Researcher: The target is the phage tail tube protein GTA-gp10.

Target sequence: MVNRHRGEICAMLDGREWTLCLTLGALAELEASFGAEDLAVLLRRFSASPLSAGDIIKIVAAGLRGGGNEIAASEVAQMRTEGGVTGFARIVSELLSATFGESKSQLPAVNN

Starting antibody Fv, numbered sequentially along each chain: VH: EVTLKESGPALVKPTQTLTLTCTFSGFSLSTLSVEIGWIRQPPGKALEWLANIFDEELKMYNPSLKNRLTISKDTSKNQVVLTMTNMDPVDTATYYCARVVLWYFDVWGQGTMVTVSS VL: DIQMTQSPSSLSASVGDRVTITCLASEDIDDYLAWYQQKPGKAPKLLIYAASILQSGVPSRFSGSGSGTDYTLTISSLQPEDFATYYCQQSARYPWTFGGGTKVEIK

Predicted structure:
């Protein structure tokens, strides 16, 4: 299976390796959650402003569900990764890059 | 800049329900979502985390108080409301709301003292 | 629950002294640690987050160090305005928990 061709990434969360993917279903969840009319609006939302802790949690949770995991956002809120909050920002950046490609390379800014 | 202010009763009787309101304000700019936690501090004692609200679908509660706490957000009023049922004298404390940033509390309200007694 | 043991519970020091406060977590918290300053009658103020990153507007005499379970707040040259109680807080796991506090008094 070719992970990158399907928009899949691997991430270490709570010392385990997880597959994340923003499937069409996961993206629809995020559009609804962020009040975005379509994918272009959603991507601009992710690029134009710093992501909050809640934004990061929701994106990672959607990615985990799209990667085949049965997990709630509240469970993701309790997870940790190498590098702490910067590690989460990196996971979100990789996930968005794998989903939308390198032309969308603005990294989500962690809220200061 | 974001500022926070707690409001609610100064005195509550045992068994009553406490309702606290956190009102937030500031320049509109980069605060598209303001995420709020509640923390309390009994007189002369350490801080105790109560709850976080990221949005109406994502809330975390201290498990030791989970059955007693409800947190909600009213963005039209720039408010977060914490409700705590079945108050007891041991719940006497200063209650703070604070903004959650990167898993930390960067802006705190001034606090409101709540005394629970007959 | 992760317990945060803070020491000392209080200390007295002179202006200009180097002050060190320690925080011991009951398990590895992977730098998910903040330090707060609280003056009498006031709300806490964030000093340091992610164990070592100084919050904007906080004087450079404050620094944080440590890893794993052992964390330290250092005030390199104590000033009169540093009279306060200091708290550590972990956010590695819910419930988020605070240390018992360290009261710093100026002689």
């Amino acid at each position: 299976m070719v992970n990158r061709h399907r928009g899949e990434i691997c991430a270490m969360l709570d010392g385990r390796e997880w597959t994340l993917c923003l499937t069409l279903g996961a993206l629809a969840e995020l559009e609804a959650s962020f009040g975005a009319e379509d994918l272009a609006v959603l991507l601009r939302r992710f690029s134009a402003s710093p992501l909050s802790a809640g934004d990061i949690i929701k994106i990672v949770a959607a990615g985990l569900r799209g990667g085949g995991n049965e997990i709630a956002a509240s469970e993701v809120a309790q997870m940790r990764t190498e590098g702490g909050v910067t590690g989460f920002a990196r996971i979100v950046s990789e996930l968005l890059s794998a989903t939308f490609g390198e032309s969308k390379s603005q990294l989500p800014a962690v809220n200061n | 800049e974001v500022t926070l202010k707690e409001s609610g009763p100064a005195l509550v009787k045992p068994t009553q329900t406490l309702t606290l309101t956190c009102t937030f304000s500031g320049f509109s700019l980069s605060t598209l979502s303001v995420e709020i936690g509640w923390i309390r501090q009994p007189p002369g004692k350490a801080l105790e985390w109560l709850a976080n609200i990221f949005d109406e679908e994502l809330k975390m509660y201290n498990p030791s108080l989970k059955n007693r706490l409800t947190i909600s957000k009213d963005t039209s009023k720039n408010q977060v409301v914490l409700t705590m049922t079945n108050m007891d004298p041991v719940d006497t404390a200063t209650y703070y709301c604070a903004r959650v940033v990167l898993w930390y509390f960067d802006v705190w309200g001034q606090g409101t003292m709540v005394t629970v007694s007959s | 629950d992760i317990q945060m043991t803070q020491s000392p519970s209080s200390l007295s020091a002179s202006v200009g002294d180097r002050v060190t406060i320690t925080c011991l977590a009951s398990e590895d918290i992977d730098d998910y640690l903040a330090w707060y300053q609280q003056k009498p009658g006031k709300a806490p103020k964030l000093l340091i987050y992610a164990a070592s990153i100084l919050q904007s507007g906080v004087p450079s005499r404050f620094s944080g160090s440590g890893s794993g379970t052992d964390y330290t707040l250092t005030i390199s040259s104590l000033q009169p305005e540093d009279f306060a109680t200091y708290y550590c807080q972990q956010s590695a796991r819910y419930p988020w928990t605070f240390g018992g506090g360290t009261k710093v008094e100026i002689k």

Modeller: Nothing here is measured; all structures and outcomes are computed predictions.

Researcher: Does the replacement light-chain I53->S improve the fit with the target?

Modeller: No, predicted binding worsens. I53, in CDR-L2, has no consistent contact with the target, and the serine variant cannot be placed reliably, so the contacts do not explain the loss. The starting design remains the reference, meaning the best design so far, on which each new variant is built.

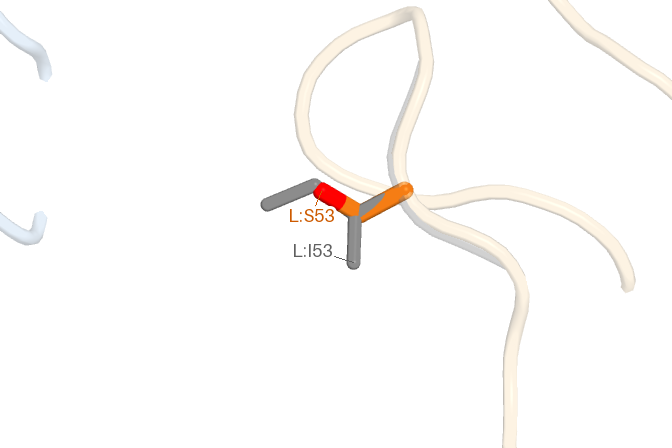
Light-chain I53->S overlaid on the earlier pose, with the old side chain gray and the new one orange; target residues, blue in close-ups, are too distant to appear. The close-ups each come from a single predicted structure, whose polar contacts are dashed; the discussion ignores those that don't recur across predictions.

Researcher: Suppose heavy-chain L32->S is introduced. What happens to binding?

Modeller: It is predicted to improve greatly, and this variant becomes the reference. Neither residue at this CDR-H1 position makes a steady target contact, but the pose shifts. Heavy-chain E35 now packs against target S52, and heavy-chain F54 trades target I57 for F34 and D55. Heavy-chain L58 and M60 lose their packing with target S74 and Q78, respectively. The benefit seems indirect: a smaller, polar residue may let the binder settle differently.

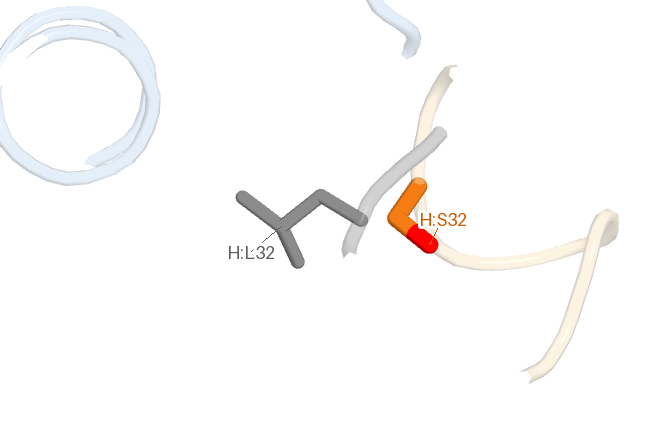
Heavy-chain L32->S, with the old binder overlaid on the new pose and no target residue near enough to draw.

Researcher: Should heavy-chain M60->W be considered a downgrade from the reference?

Modeller: No, a predicted upgrade, and it is carried forward. In CDR-H2, methionine only grazes target A77 and Q78, whereas tryptophan rests against target I57 and A77, both in helices. Its broad ring probably covers this nonpolar patch better, outweighing losses elsewhere, including a hydrogen bond from light-chain Y32 to the backbone of target G84.

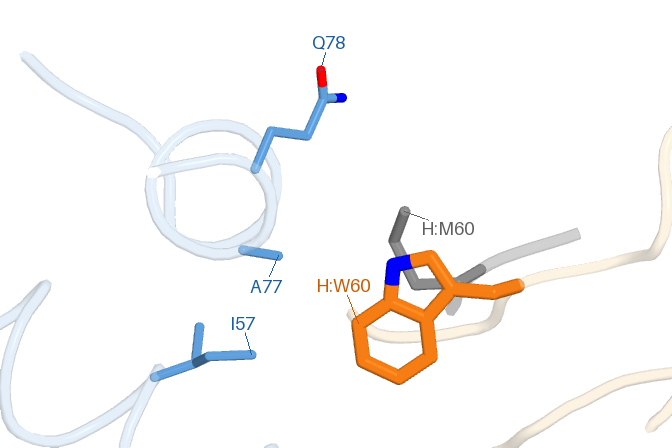
Heavy-chain M60->W with target I57, A77 and Q78.

Researcher: Should I prioritize light-chain I29->D when choosing which binders to make?

Modeller: There is no particular reason to; predicted binding is about the same, and the reference stays. Both residues at this CDR-L1 position merely brush target R80. The aspartate forms no salt bridge, so placing an acid near an arginine does not guarantee that they pair.

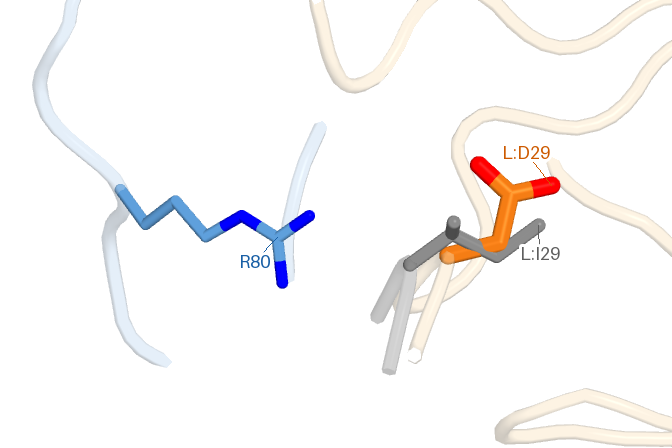
Light-chain I29->D with target R80.

Researcher: Does light-chain Y94->L make the interface more complementary?

Modeller: No, modelled binding is far worse, so tyrosine stays. In the reference, this CDR-L3 residue has only a glancing contact with target A77, yet leucine leaves the binder without a dependable pose. That contact hardly explains so large a loss; the ring may help support the surrounding loops.

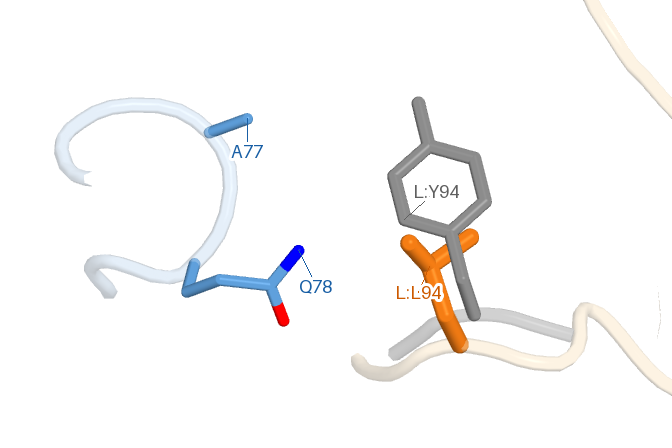
Light-chain Y94->L with target A77 and Q78.

Researcher: What happens if heavy-chain E57->M is introduced?

Modeller: Binding is expected to weaken, so glutamate is kept. E57 in CDR-H2 forms a salt bridge with target K58, while methionine finds no lasting contact. It has similar reach but no charge, which suggests that the pairing with lysine matters.

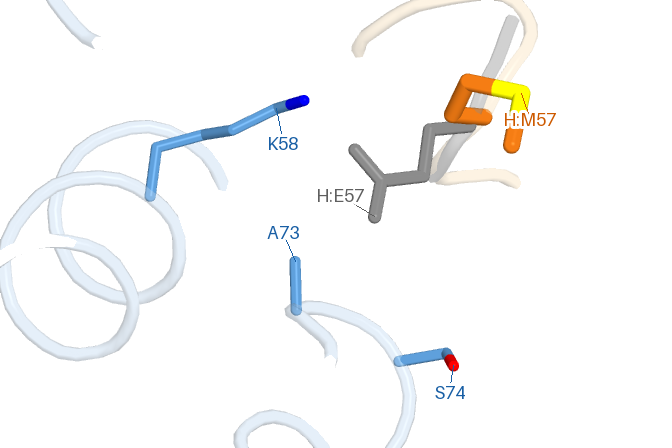
Heavy-chain E57->M with target K58, A73 and S74.

Researcher: Is the heavy-chain S32->E variant a step down from the reference?

Modeller: No, it is essentially a lateral move in the predictions, and serine stays. Serine has no regular target partner, and glutamate only skims target R45 and S49. Since both do comparably, the earlier gain here may owe more to removing leucine than to anything unique about serine.

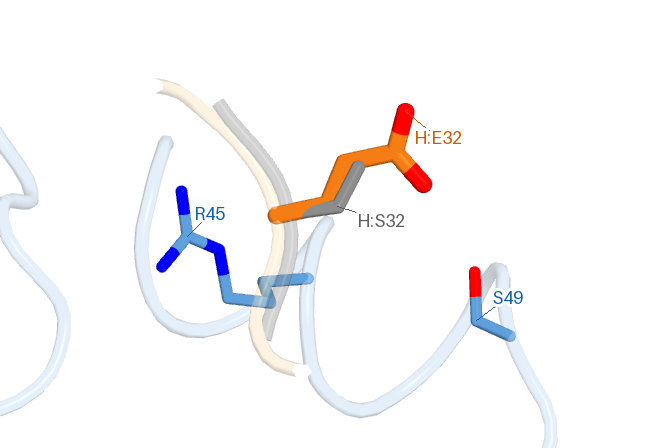
Heavy-chain S32->E with target R45 and S49.

Researcher: Does light-chain Y49->F deserve priority?

Modeller: No, predicted binding falls, and the reference is unchanged. This framework tyrosine lightly touches target N112, while phenylalanine holds no steady contact. The missing hydroxyl may matter there or within the antibody, but such a faint contact is thin evidence for a cause.

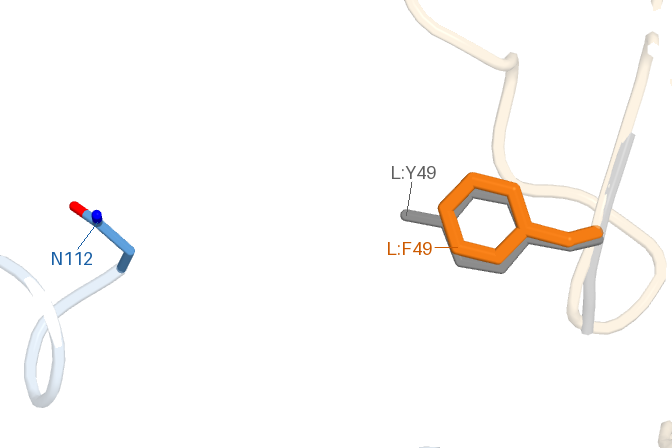
Light-chain Y49->F with target N112.

Researcher: Does light-chain D30->E improve complementarity?

Modeller: No, computed binding is about the same, so aspartate stays. D30 in CDR-L1 grazes target T81, G83 and G84, and the longer glutamate makes a salt bridge with target R80. However, light-chain D28 loses its backbone hydrogen bond to that arginine, and light-chain Y32 loses its packing with target F88. The gain and losses plausibly cancel.

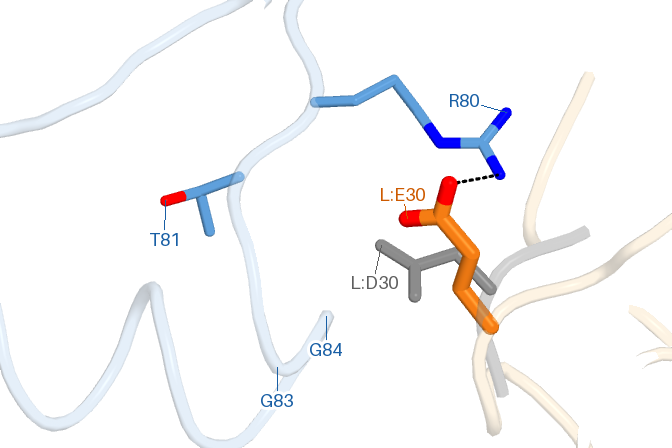
Light-chain D30->E with target R80, T81, G83 and G84.

Researcher: Suppose the binder carries light-chain Y32->M. How does binding respond?

Modeller: It is predicted to improve, making this the new reference. Tyrosine in CDR-L1 lies against target G84, V85 and F88; methionine keeps G84 and V85 but gives up F88. Meanwhile, light-chain E27 and D30 gain salt bridges with target R80, and light-chain A92 packs against it. The slimmer, flexible side chain may let its neighbours close around that arginine.

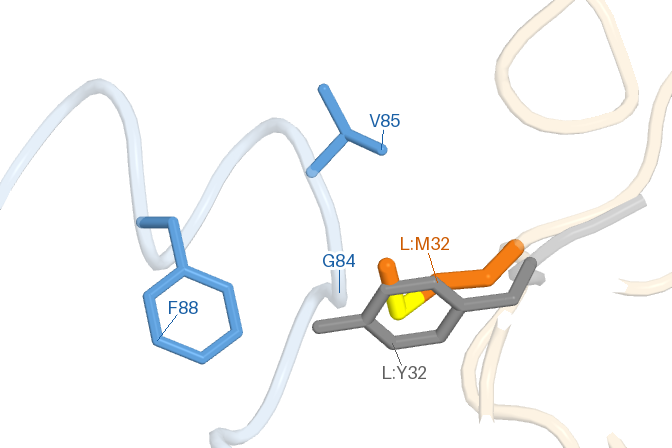
Light-chain Y32->M with target G84, V85 and F88.

Researcher: Should light-chain M32->F count as a downgrade?

Modeller: Yes, the prediction is worse, and methionine stays. Phenylalanine keeps target G84 and V85 and regains F88. But light-chain D30 gives up its salt bridge with target R80 for added contact with G84, and light-chain A92 loses its packing with the arginine. Both aromatic residues tried here thus reach F88, apparently at the expense of the contacts around R80.

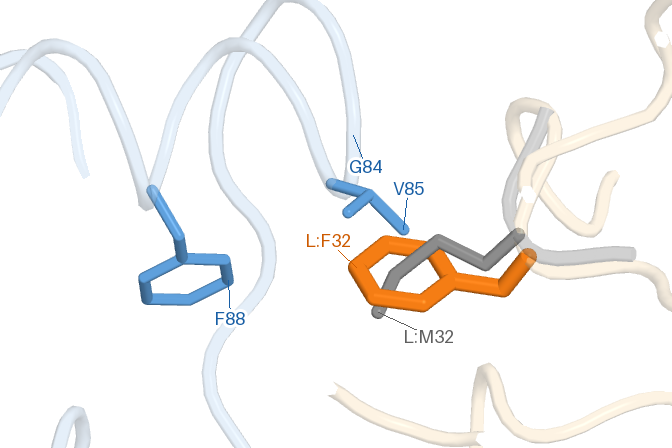
Light-chain M32->F with target G84, V85 and F88.

Researcher: Should heavy-chain S33->E be high on my list to make?

Modeller: No, predicted binding falls sharply, so serine is retained. S33 in CDR-H1 nestles against target F34 and hydrogen-bonds to target R45 and D55, with its backbone also bonding to R45. The glutamate variant has no reliable pose. It is probably too long for this snug polar site, and its charge may repel target D55.

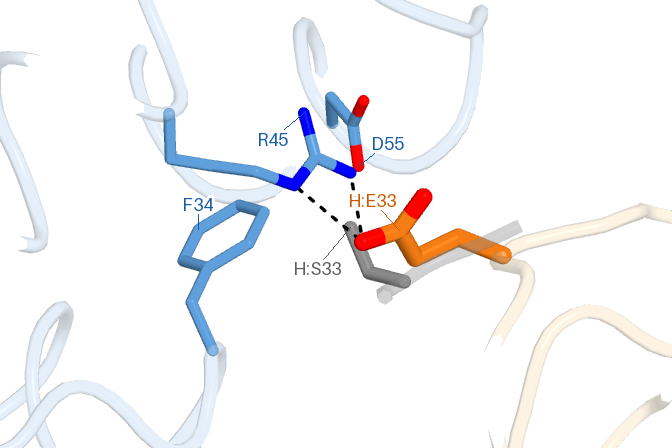
Heavy-chain S33->E with target F34, R45 and D55.

Researcher: Does heavy-chain V101->F give a better fit?

Modeller: No, modelled binding is much worse, and valine stays. V101 in CDR-H3 sits against target P50, while the phenylalanine variant cannot be positioned with confidence. The ring may crowd this target loop, disturbing the adjacent backbone hydrogen bonds between the partners.

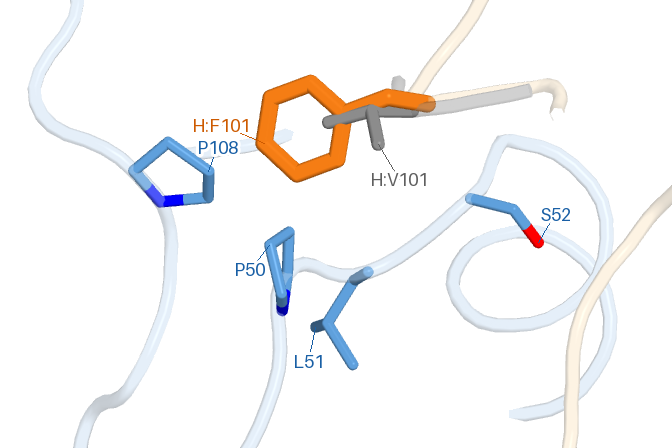
Heavy-chain V101->F overlaid on the earlier pose, with target P50, L51, S52 and P108.

Researcher: If heavy-chain E35->W is introduced, what becomes of binding?

Modeller: It is expected to weaken greatly, so the reference stands. E35 in CDR-H1 packs against target S52 and hydrogen-bonds to it and to the backbone of target G54. With tryptophan, no trustworthy pose emerges. Its ring cannot accept hydrogen bonds as a carboxylate does, and is probably too bulky here.

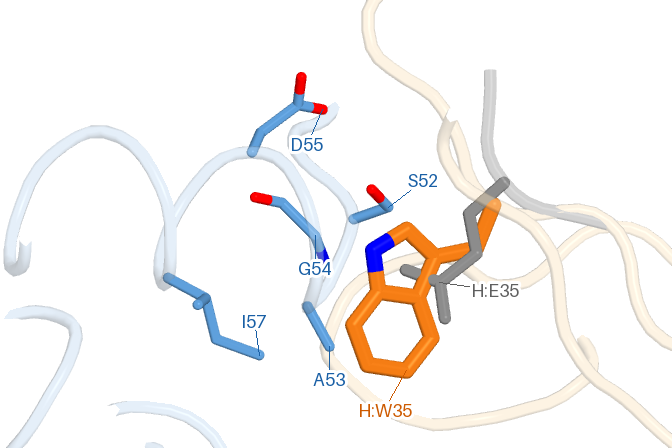
Heavy-chain E35->W overlaid on the earlier pose, with target S52, A53, G54, D55 and I57.

Researcher: Is heavy-chain S33->D a downgrade from the reference?

Modeller: Yes, a large one in the predictions, and serine stays. Its hydrogen bonds to target R45 and D55 give way to an uncertain pose. Aspartate is shorter than glutamate yet also fares badly, so length alone is an unlikely explanation. Both acids are larger than serine, and both would put negative charge near target D55.

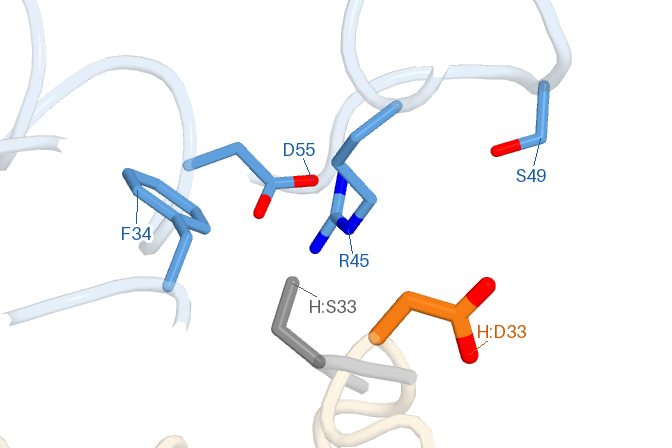
Heavy-chain S33->D with target F34, R45, S49 and D55.

Researcher: Should I give priority to light-chain A92->W?

Modeller: No, computed binding drops steeply, so alanine is kept. A92 in CDR-L3 lies against target R80, and the tryptophan variant has no convincing placement. A large ring may displace the arginine from its acidic light-chain partners.

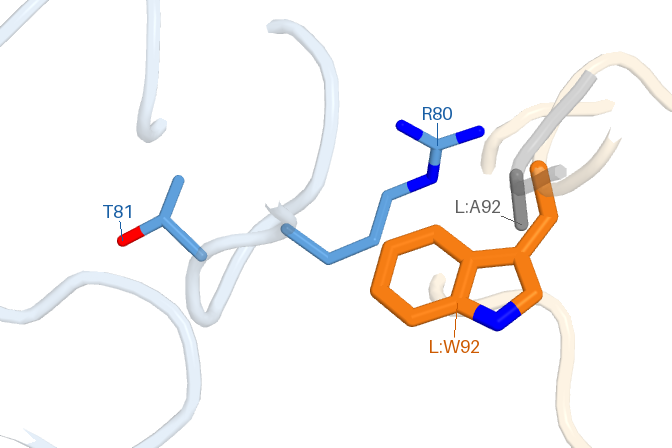
Light-chain A92->W with target R80 and T81.

Researcher: Does heavy-chain L102->I improve the match with the target?

Modeller: No, predicted binding is far worse, and leucine stays. Both residues at this CDR-H3 position form backbone-to-backbone hydrogen bonds with target L51 and A53 and pack against target V85. Isoleucine adds target V110, while heavy-chain S33 loses its packing with target F34. These modest changes do not account for the size of the drop, though branching next to the backbone may strain the loop.

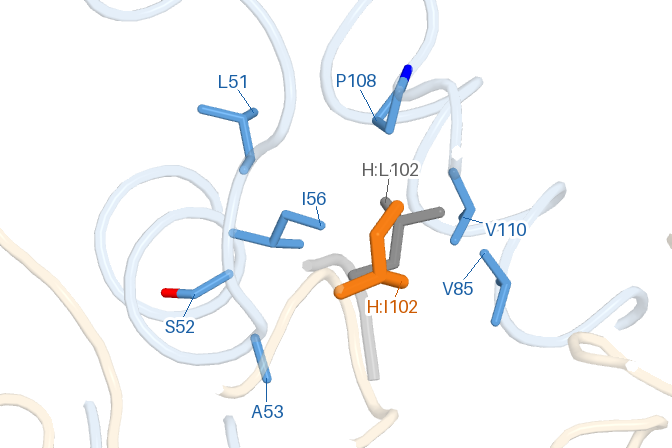
Heavy-chain L102->I with target L51, A53, V85, V110 and nearby residues.

Researcher: Suppose heavy-chain E57->D is introduced. What is the effect on binding?

Modeller: It is predicted to weaken severely, so glutamate remains. E57 pairs with target K58, whereas the aspartate variant yields no dependable pose. The charge is preserved, but the shorter side chain may not reach the lysine. Together with the methionine variant, this suggests that the position needs both charge and length.

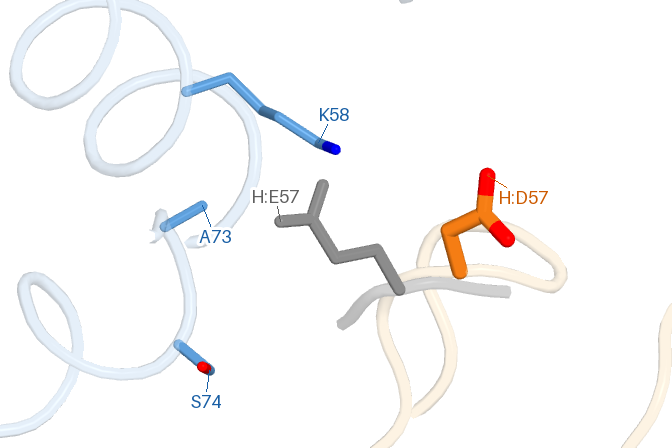
Heavy-chain E57->D overlaid on the earlier pose, with target K58, A73 and S74.

Researcher: Which design is best overall?

Modeller: The one combining heavy-chain L32->S, heavy-chain M60->W and light-chain Y32->M. Its predicted binding is far better than that of the starting design, and its interface is modelled with confidence.

Final sequence: VH: EVTLKESGPALVKPTQTLTLTCTFSGFSLSTSSVEIGWIRQPPGKALEWLANIFDEELKWYNPSLKNRLTISKDTSKNQVVLTMTNMDPVDTATYYCARVVLWYFDVWGQGTMVTVSS VL: DIQMTQSPSSLSASVGDRVTITCLASEDIDDMLAWYQQKPGKAPKLLIYAASILQSGVPSRFSGSGSGTDYTLTISSLQPEDFATYYCQQSARYPWTFGGGTKVEIK

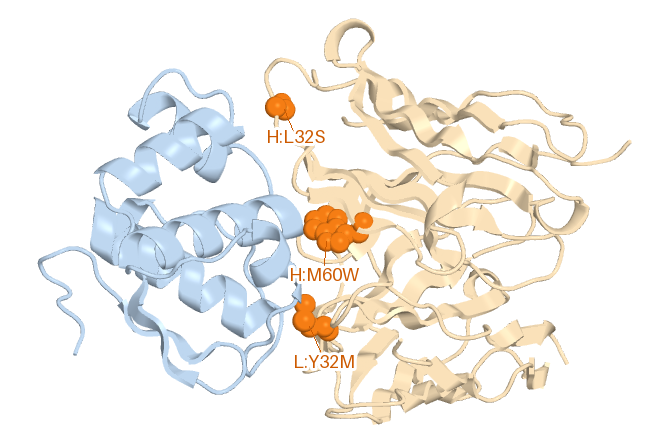
The whole final complex, with the target pale blue, the binder pale orange and side chains that differ from the start as orange spheres.

Researcher: What does this target want from a binder?

Modeller: The predictions favor closely fitted polar groups around target S52 to K58. On the heavy chain, that means a small, uncharged serine at 33 for target R45 and D55, glutamate at 35 for target S52 and G54, and glutamate at 57, which joins heavy-chain D55 in pairing with target K58.

They also favor nonpolar packing of the appropriate shape. Heavy-chain W60 covers target I57 and A77, heavy-chain V101 meets target P50, and heavy-chain L102 combines backbone bonding with packing against target V85. Heavy-chain F54 and W103 add aromatic contacts with target F34 and F88, respectively, though no variant tests them.

On the light chain, the preferred arrangement is flexible methionine at 32 against target G84 and V85, with acidic E27 and D30 and small A92 around target R80.

The predictions argue against acids at heavy-chain 33, large rings at heavy-chain 35 and 101 or light-chain 92, isoleucine at heavy-chain 102, and a shortened or uncharged side chain at heavy-chain 57. Positions with little direct contact count too: the predictions favor a polar residue over leucine at heavy-chain 32, and keeping light-chain Y49, I53 and Y94.